# Changing a nanobody against a YcfA family protein

Our target was a YcfA family protein from Cyanophyceae: MGKLSKLVKYLLSRPPEARFEEISYVLEAFGYQETRVRGSHHAFENEQGEVIIIPKKGGKKVKRTYIEETIRLLDLENWQDEN

Our starting binder was this 118-residue nanobody: EVQLVESGGGVVQPGGSLRLSCAASGFTISDYVMYWYRQAAGIERELIATITVIGKTRYVDSVKGRFTISRDNSENTMYLQMNSLRAEDTGLYYCARSDYGYRGGRYWGQGTLVTVSS

Predicted complex (target, then binder):
């Protein structure tokens, strides 16, 4: 099981929080790139211009609410590792 | 230790083709977003191509339709196929790996020189 598949499985467990770099990695894996930071709010954008804002708690963590938003945005429940 | 080694650069006439390689070690290339950059004399490094973990590709407009980024996961190697080369494509070409979503952070190779001259 590759790194992306392990992290997707972890996020699908809907932990109370995850590390920011874990959310960032998954978003980038699906074609989002961090474009702007204002305070604790990190904006990620794909090539179609769709944006998700990820608030960073305590400079390191992302709360469950935003883990769930990432799951829904990327449709991770239905994603299959083709690798 | 993360290492990236570019190869395949050389001298080519306008309209010609080259295929660049980026051999990766210390990590699995398919686990990371990978990039090609180039740097012409007197200009900052320019991102020209991206391939994501799920295989999506992106290109800057100046190379769209002429350059193709790809990877061979069994060889842990990324490629840049460059066709219809122009004098303005001359420069040092670098492969790079994402640094876990940290914007501005990259692991870099040493570069391979591409010269397009008549």
């Amino acid at each position: 099981m590759g790194k992306l598949s392990k992290l997707v499985k972890y996020l699908l467990s809907r932990p109370p929080e995850a590390r920011f770099e874990e959310i960032s990695y998954v978003l980038e894996a699906f074609g989002y790139q961090e474009t702007r930071v204002r305070g604790s709010h990190h904006a990620f954008e794909n090539e179609q211009g769709e944006v998700i804002i990820i608030p960073k708690k305590g400079g390191k963590k992302v709360k469950r609410t935003y883990i769930e938003e990432t799951i829904r945005l990327l449709d991770l429940e239905n994603w299959q590792d083709e690798n | 230790e993360v290492q990236l080694v570019e190869s395949g650069g050389g001298v080519v006439q306008p309209g010609g083709s080259l295929r660049l390689s980026c051999a990766a070690s210390g990590f699995t290339i398919s686990d990371y977003v990978m990039y090609w950059y180039r740097q012409a004399a007197g200009i900052e490094r320019e991102l020209i191509a991206t391939i994501t973990v799920i295989g999506k590709t992106r290109y800057v407009d100046s190379v769209k339709g002429r350059f193709t980024i790809s990877r061979d996961n069994s060889e842990n190697t990324m490629y840049l196929q460059m066709n219809s080369l122009r004098a303005e494509d001359t420069g040092l070409y670098y492969c790079a790996r994402s640094d876990y979503g940290y914007r501005g952070g990259r692991y870099w190779g040493q570069g391979t020189l591409v010269t397009v001259s008549s």

The site was largely helical, with the target's hydrophobic L4, Y25, A29 and F30 alongside K3 and several glutamates. The binder's CDR1 met target K3, Y25 and E28, its CDR2 gathered around target A29 and reached E47, and its CDR3 touched target E34. Numbering runs sequentially along each chain and follows no antibody scheme.

All structures and outcomes were computed rather than measured, with each effect inferred by comparing predicted interfaces. Each variant was made from the best design so far, which I call the parent, and judged against it.

## I54F

Under I54F, predicted affinity for the target went down. In CDR2, I54 had rested against target A29 and F30, with a hydrogen bond between its backbone and that of A29. The variant could not be placed reliably, perhaps because an aromatic ring was too bulky for so close an approach. The parent stayed.

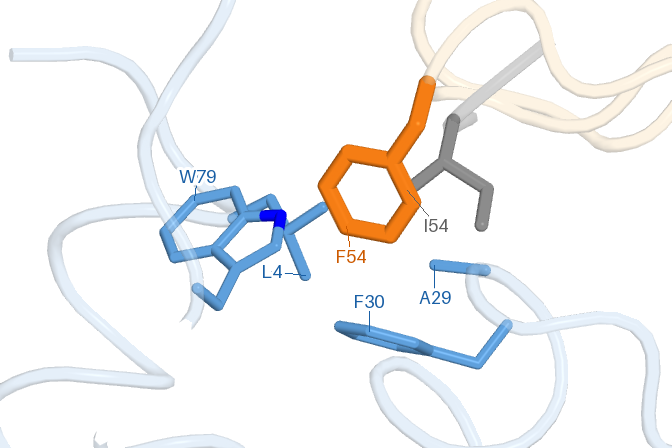
I54F is shown near target L4, A29, F30 and W79, with the old side chain gray, the new one orange and target residues blue. Throughout, dashed lines are the polar contacts of just the one model drawn; the description keeps to bonds found in a majority of the models.

## D31S+V53I

With D31S+V53I, the binder's modelled hold on the target loosened. D31 in CDR1 had lain against target K3 and hydrogen-bonded to its backbone, while its own backbone bonded to target Y25. V53 in CDR2 had nestled against target L4 and A29. No dependable arrangement emerged, and either the lost carboxylate or the added bulk could have been responsible. Neither change was kept.

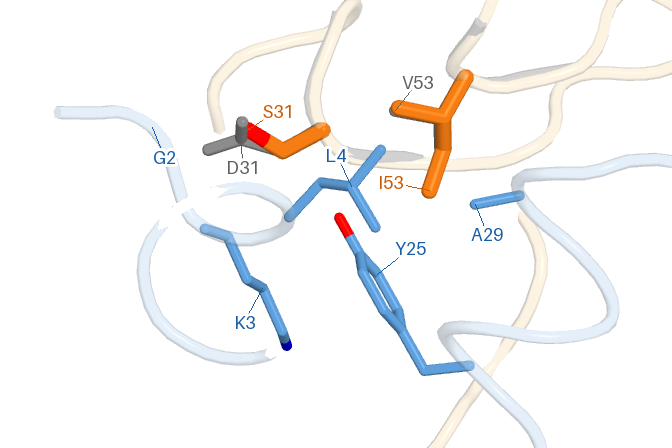
D31S+V53I is overlaid on the parent's pose, beside target K3, L4, Y25 and A29.

## S30L+V53Y

When the binder took on S30L+V53Y, the result was a predicted loss of binding. S30 in CDR1 had made no lasting contact, whereas V53 had sat against target L4 and A29. The variant's placement was uncertain. Crowding by tyrosine seemed plausible, although I cannot exclude the leucine, and both were dropped.

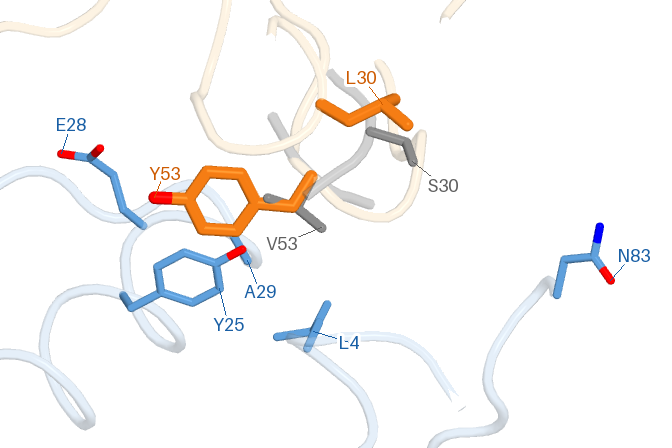
S30L+V53Y is shown with target L4, Y25, E28, A29 and N83.

## R103S

Variant R103S, assessed against the target, gave a large gain in predicted affinity. The CDR3 arginine had leaned on target E34 without forming a salt bridge, and serine made a hydrogen bond to that glutamate. Opposite charges pair well only when geometry allows, so a short hydroxyl side chain probably fitted better than a long, flexible cation. This variant became the parent.

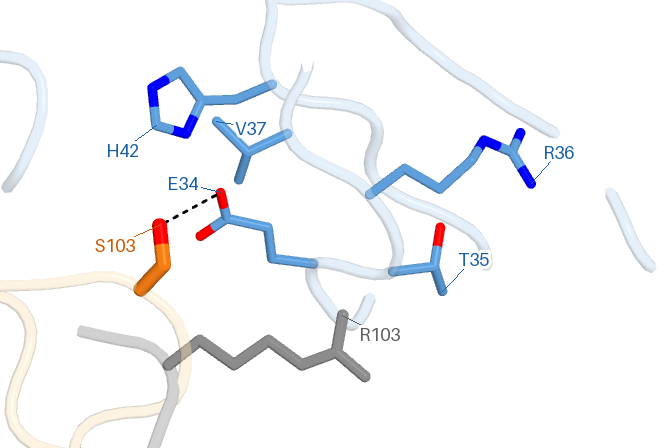
R103S is shown with target E34, T35, R36, V37 and H42.

## D31Y+S103K

With D31Y+S103K on the binder, computed affinity decreased sharply relative to the parent. The changes replaced the aspartate beside target K3 and the serine bonded to target E34, and left no trustworthy pose. Losing an acid near lysine could have hurt, as could returning a long cation to position 103. The pair was discarded.

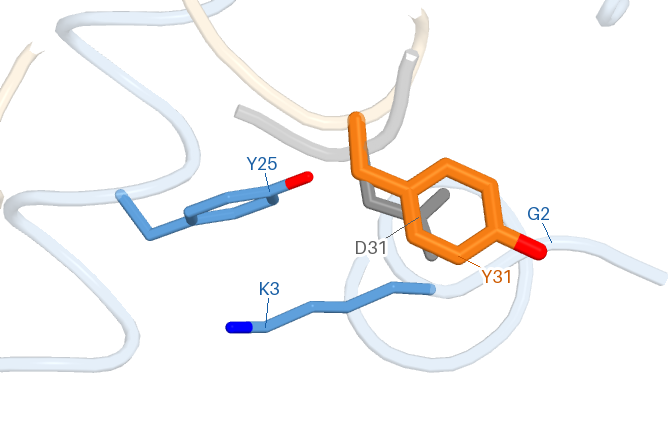
D31Y is shown with target G2, K3 and Y25.

## I54F+Y100F

Under I54F+Y100F, predicted affinity fell steeply. In this parent, I54 had touched target F30 and W79, and Y100 in CDR3 had lain against target Y25 and E28. The new contacts could not be established. Since I54F had already done harm alone, this said little about the hydroxyl of Y100. The parent stood.

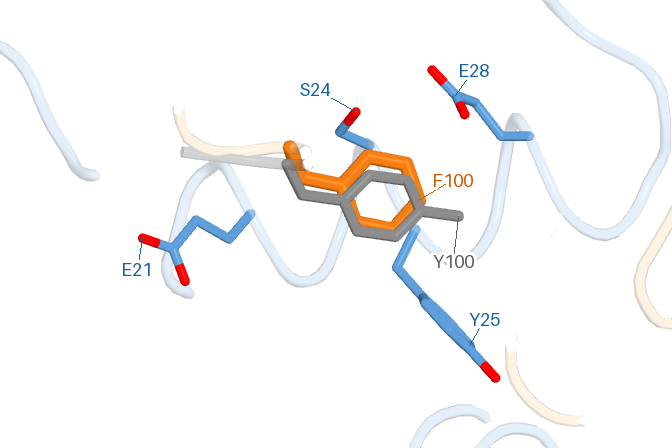
Y100F is overlaid on the parent's pose, beside target E21, S24, Y25 and E28.

## D31N

With D31N, the modelled hold loosened greatly. The aspartate had sat against target K3, its backbone bonded to target Y25, and the asparagine variant found no convincing pose. Notice that asparagine keeps roughly the same shape but removes the charge, which suggested that a negative group mattered near this lysine. D31 was retained.

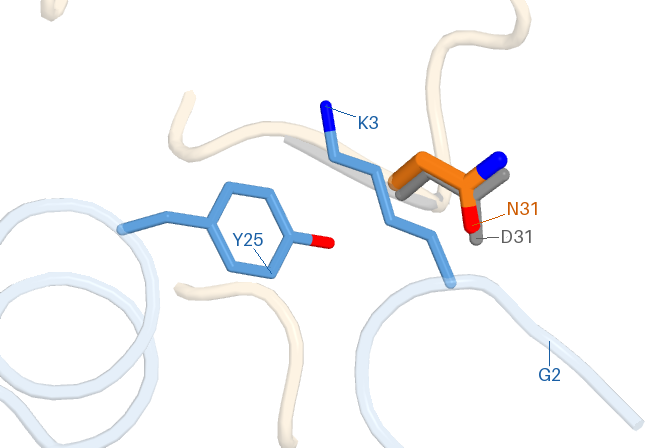
D31N is shown with target G2, K3 and Y25.

## Y32K

Giving the binder Y32K brought a large predicted loss of binding. Y32 in CDR1 had only grazed target K3, and the variant could not be positioned with confidence, so contacts did not explain the size of the loss. Lysine may have repelled target K3, or the ring may have supported the loop. Tyrosine stayed.

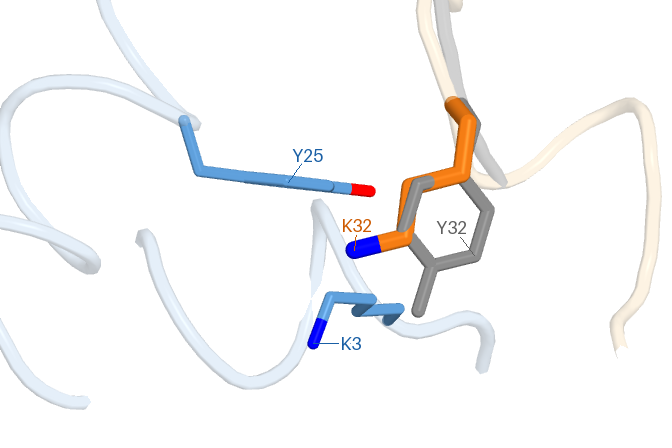
Y32K is overlaid on the parent's pose, beside target K3 and Y25.

## Y102I+G105P

Variant Y102I+G105P, set against the target, showed a large gain in computed affinity. Neither CDR3 position had made a persistent contact before. Afterward, I102 merely brushed target S24 and E28, and P105 still made none.

The new hydrogen bonds lay elsewhere: binder R58 to target Q33, the backbone of binder G101 to target S24, and binder S103 to target E28, which lost its bond to binder S98. I read this as a reshaping of the loop, perhaps helped by proline's restricted backbone, although neither change was isolated. Both were carried forward.

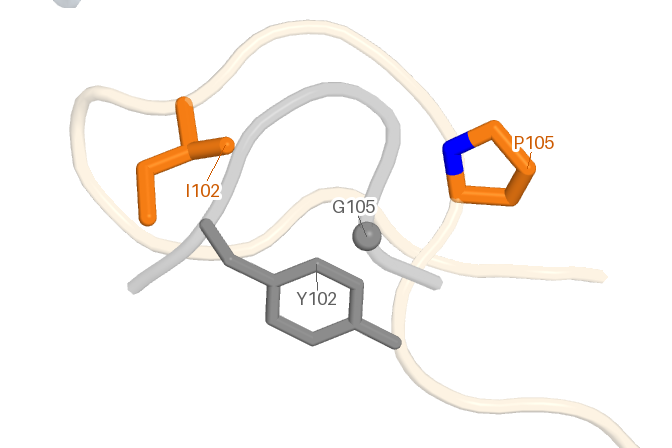
Y102I+G105P is shown with the old binder overlaid on the new pose, and no target residue near enough to draw.

## Y32F+R58K

With Y32F+R58K on the binder, predicted affinity dropped far below the parent's. Position 32 lost its faint touch on target K3. In CDR2, R58 had formed a hydrogen bond to target Q33 and a salt bridge to E47, while lysine only rested against E47. Arginine's broad guanidinium can serve two partners at once, a plausible explanation, though Y32F may have contributed. Neither was adopted.

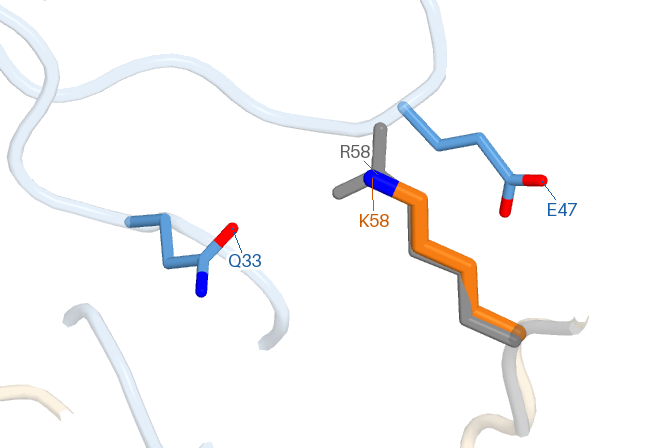
R58K is shown with target Q33 and E47.

## I54V

Under I54V, predicted affinity held about steady. Valine preserved the backbone bond to target A29 and the packing against A29, F30 and W79, while binder Y100 gained contact with target L7. Isoleucine's extra carbon thus appeared dispensable, but the parent was not replaced.

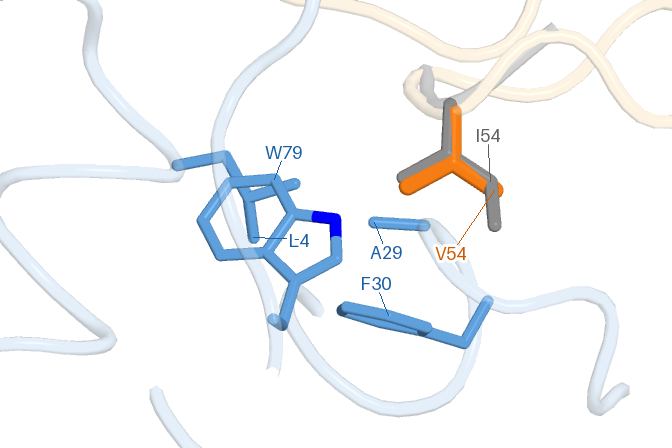
I54V is shown with target L4, A29, F30 and W79.

## G101S+S103R

With G101S+S103R, the computed hold weakened greatly. Position 101 lost its backbone bond to target S24 and only skimmed E21. Position 103 traded its hydrogen bond to target E28 for contact with E34. Arginine had been the poorer residue there before, and glycine may have allowed a backbone shape that serine disfavored, so either could have mattered. Both changes were dropped.

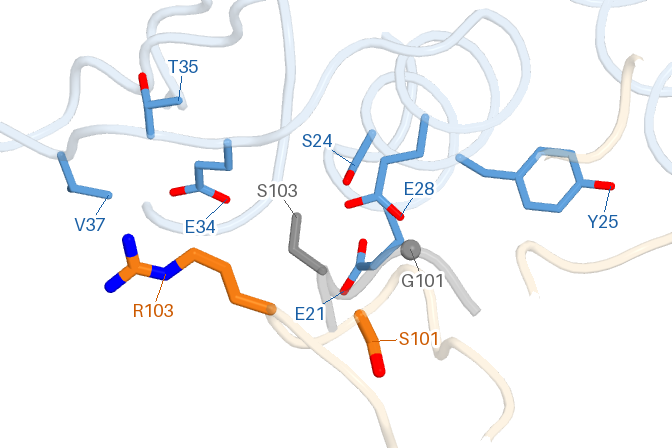
G101S+S103R is shown with target E21, S24, E28 and E34.

## G101Q

When the binder took on G101Q, a large loss of binding was predicted. Glycine's backbone had bonded to target S24, and with glutamine no reliable complex emerged. This single change strengthened the inference that the loop needed glycine's small size or backbone freedom to approach the helix. G101 remained.

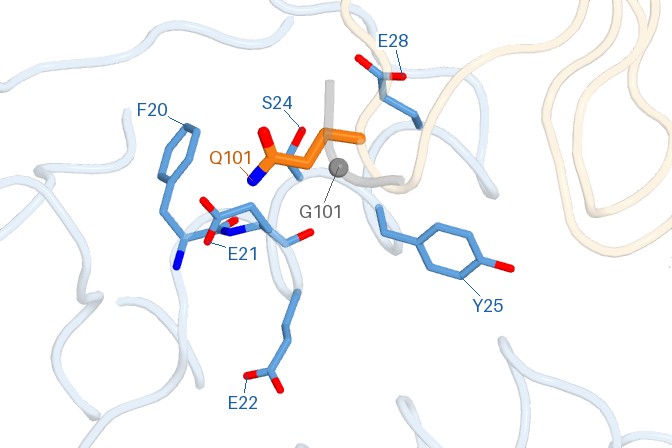
G101Q is overlaid on the parent's pose, beside target E21, S24, Y25 and E28.

## V53P+I102Y

Variant V53P+I102Y, assessed against the target, showed a large loss in predicted affinity. P53 kept contact with target A29 and made a backbone bond to N83, but lost L4. Y102 grazed only target E28.

Binder K56 and Y100 gained contacts with target F30 and E22, respectively. However, the hydrogen bonds from binder I54, G101 and S103 to target A29, S24 and E28 disappeared. Both loops seemed disturbed, so I cannot blame one change alone. The parent was kept.

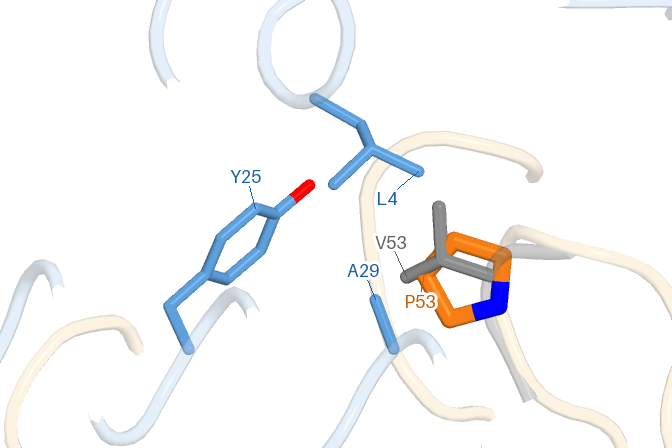
V53P is shown with target L4, Y25 and A29.

## Y100P+G101Y

With Y100P+G101Y on the binder, modelled affinity decreased greatly relative to the parent. Y100 had spread across target K3, E21 and Y25, next to the bond from binder G101 to target S24. The variant had no credible placement. Removing the ring, stiffening the backbone and filling the glycine position could each have hurt, and the pair was set aside.

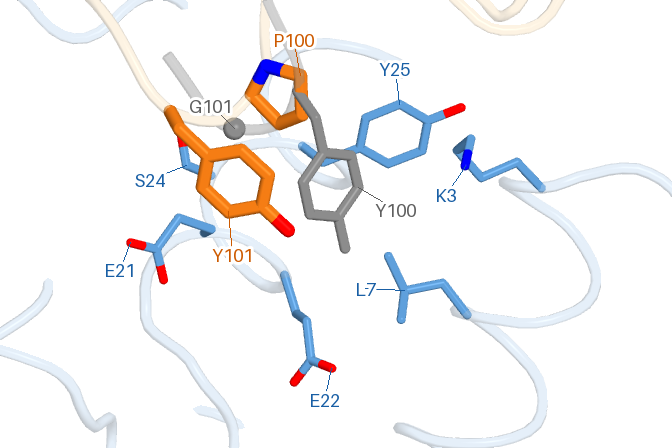
Y100P+G101Y is overlaid on the parent's pose, beside target K3, E21, S24 and Y25.

## T52V+I54V

Under T52V+I54V, predicted affinity went up. T52 in CDR2 had hydrogen-bonded to the backbone of target A29, whereas the similarly shaped, nonpolar valine packed against target A29 and G31. V54 kept isoleucine's contacts, and binder Y100 reached target L7.

Recall that I54V alone, on this same parent, had been about neutral despite also gaining that L7 contact. The improvement therefore pointed to T52V, at least in this pairing, and suggested that packing was worth more here than the hydrogen bond. Both changes were kept.

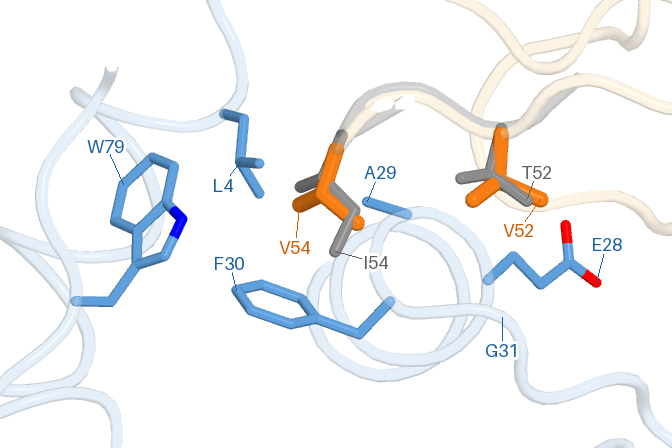
T52V+I54V is shown with target L4, E28, A29, F30, G31 and W79.

## T52V+I54V+Y102I+R103S+G105P

The best design, predicted to bind far better than the start and modelled with a confident interface, was: EVQLVESGGGVVQPGGSLRLSCAASGFTISDYVMYWYRQAAGIERELIATIVVVGKTRYVDSVKGRFTISRDNSENTMYLQMNSLRAEDTGLYYCARSDYGISGPRYWGQGTLVTVSS

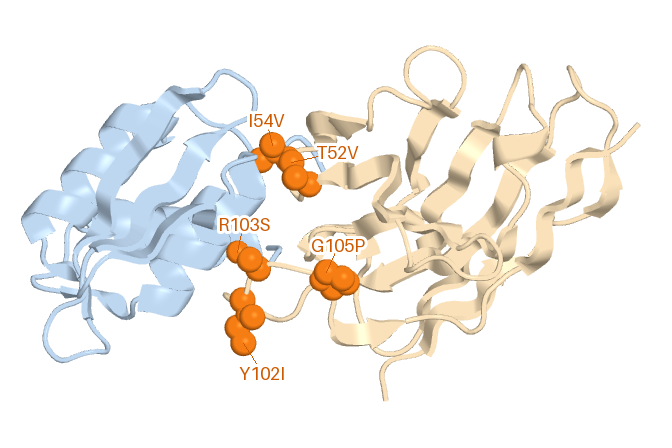
The whole final complex is shown with the target pale blue, the binder pale orange and the side chains that differ from the start as orange spheres.

So what did this target want? In CDR2, the predictions favored compact hydrophobic side chains at 52, 53 and 54, covering target L4, A29, F30, G31 and W79, with the backbone of 54 bonded to A29. They also favored arginine at binder position 58, which in the final model lay against target E47 and bonded to the backbone of target G31.

In CDR1, they favored aspartate at 31 beside target K3, and keeping Y32. In CDR3, the preferred arrangement had tyrosine at 100 across target K3, L7, E21 and Y25, glycine at 101 bonded to target S24, and serine at 103 bonded to target E28. Binder I102 and P105 helped as a pair, probably through loop shape.

On the binder, the predictions argued against phenylalanine at 54, removing the charge at 31, lysine at 32, a side chain at 101 and a long cation at 103. Larger residues or proline at 53, lysine at 58 and replacements for Y100 also fared poorly, though they were tested only alongside other changes.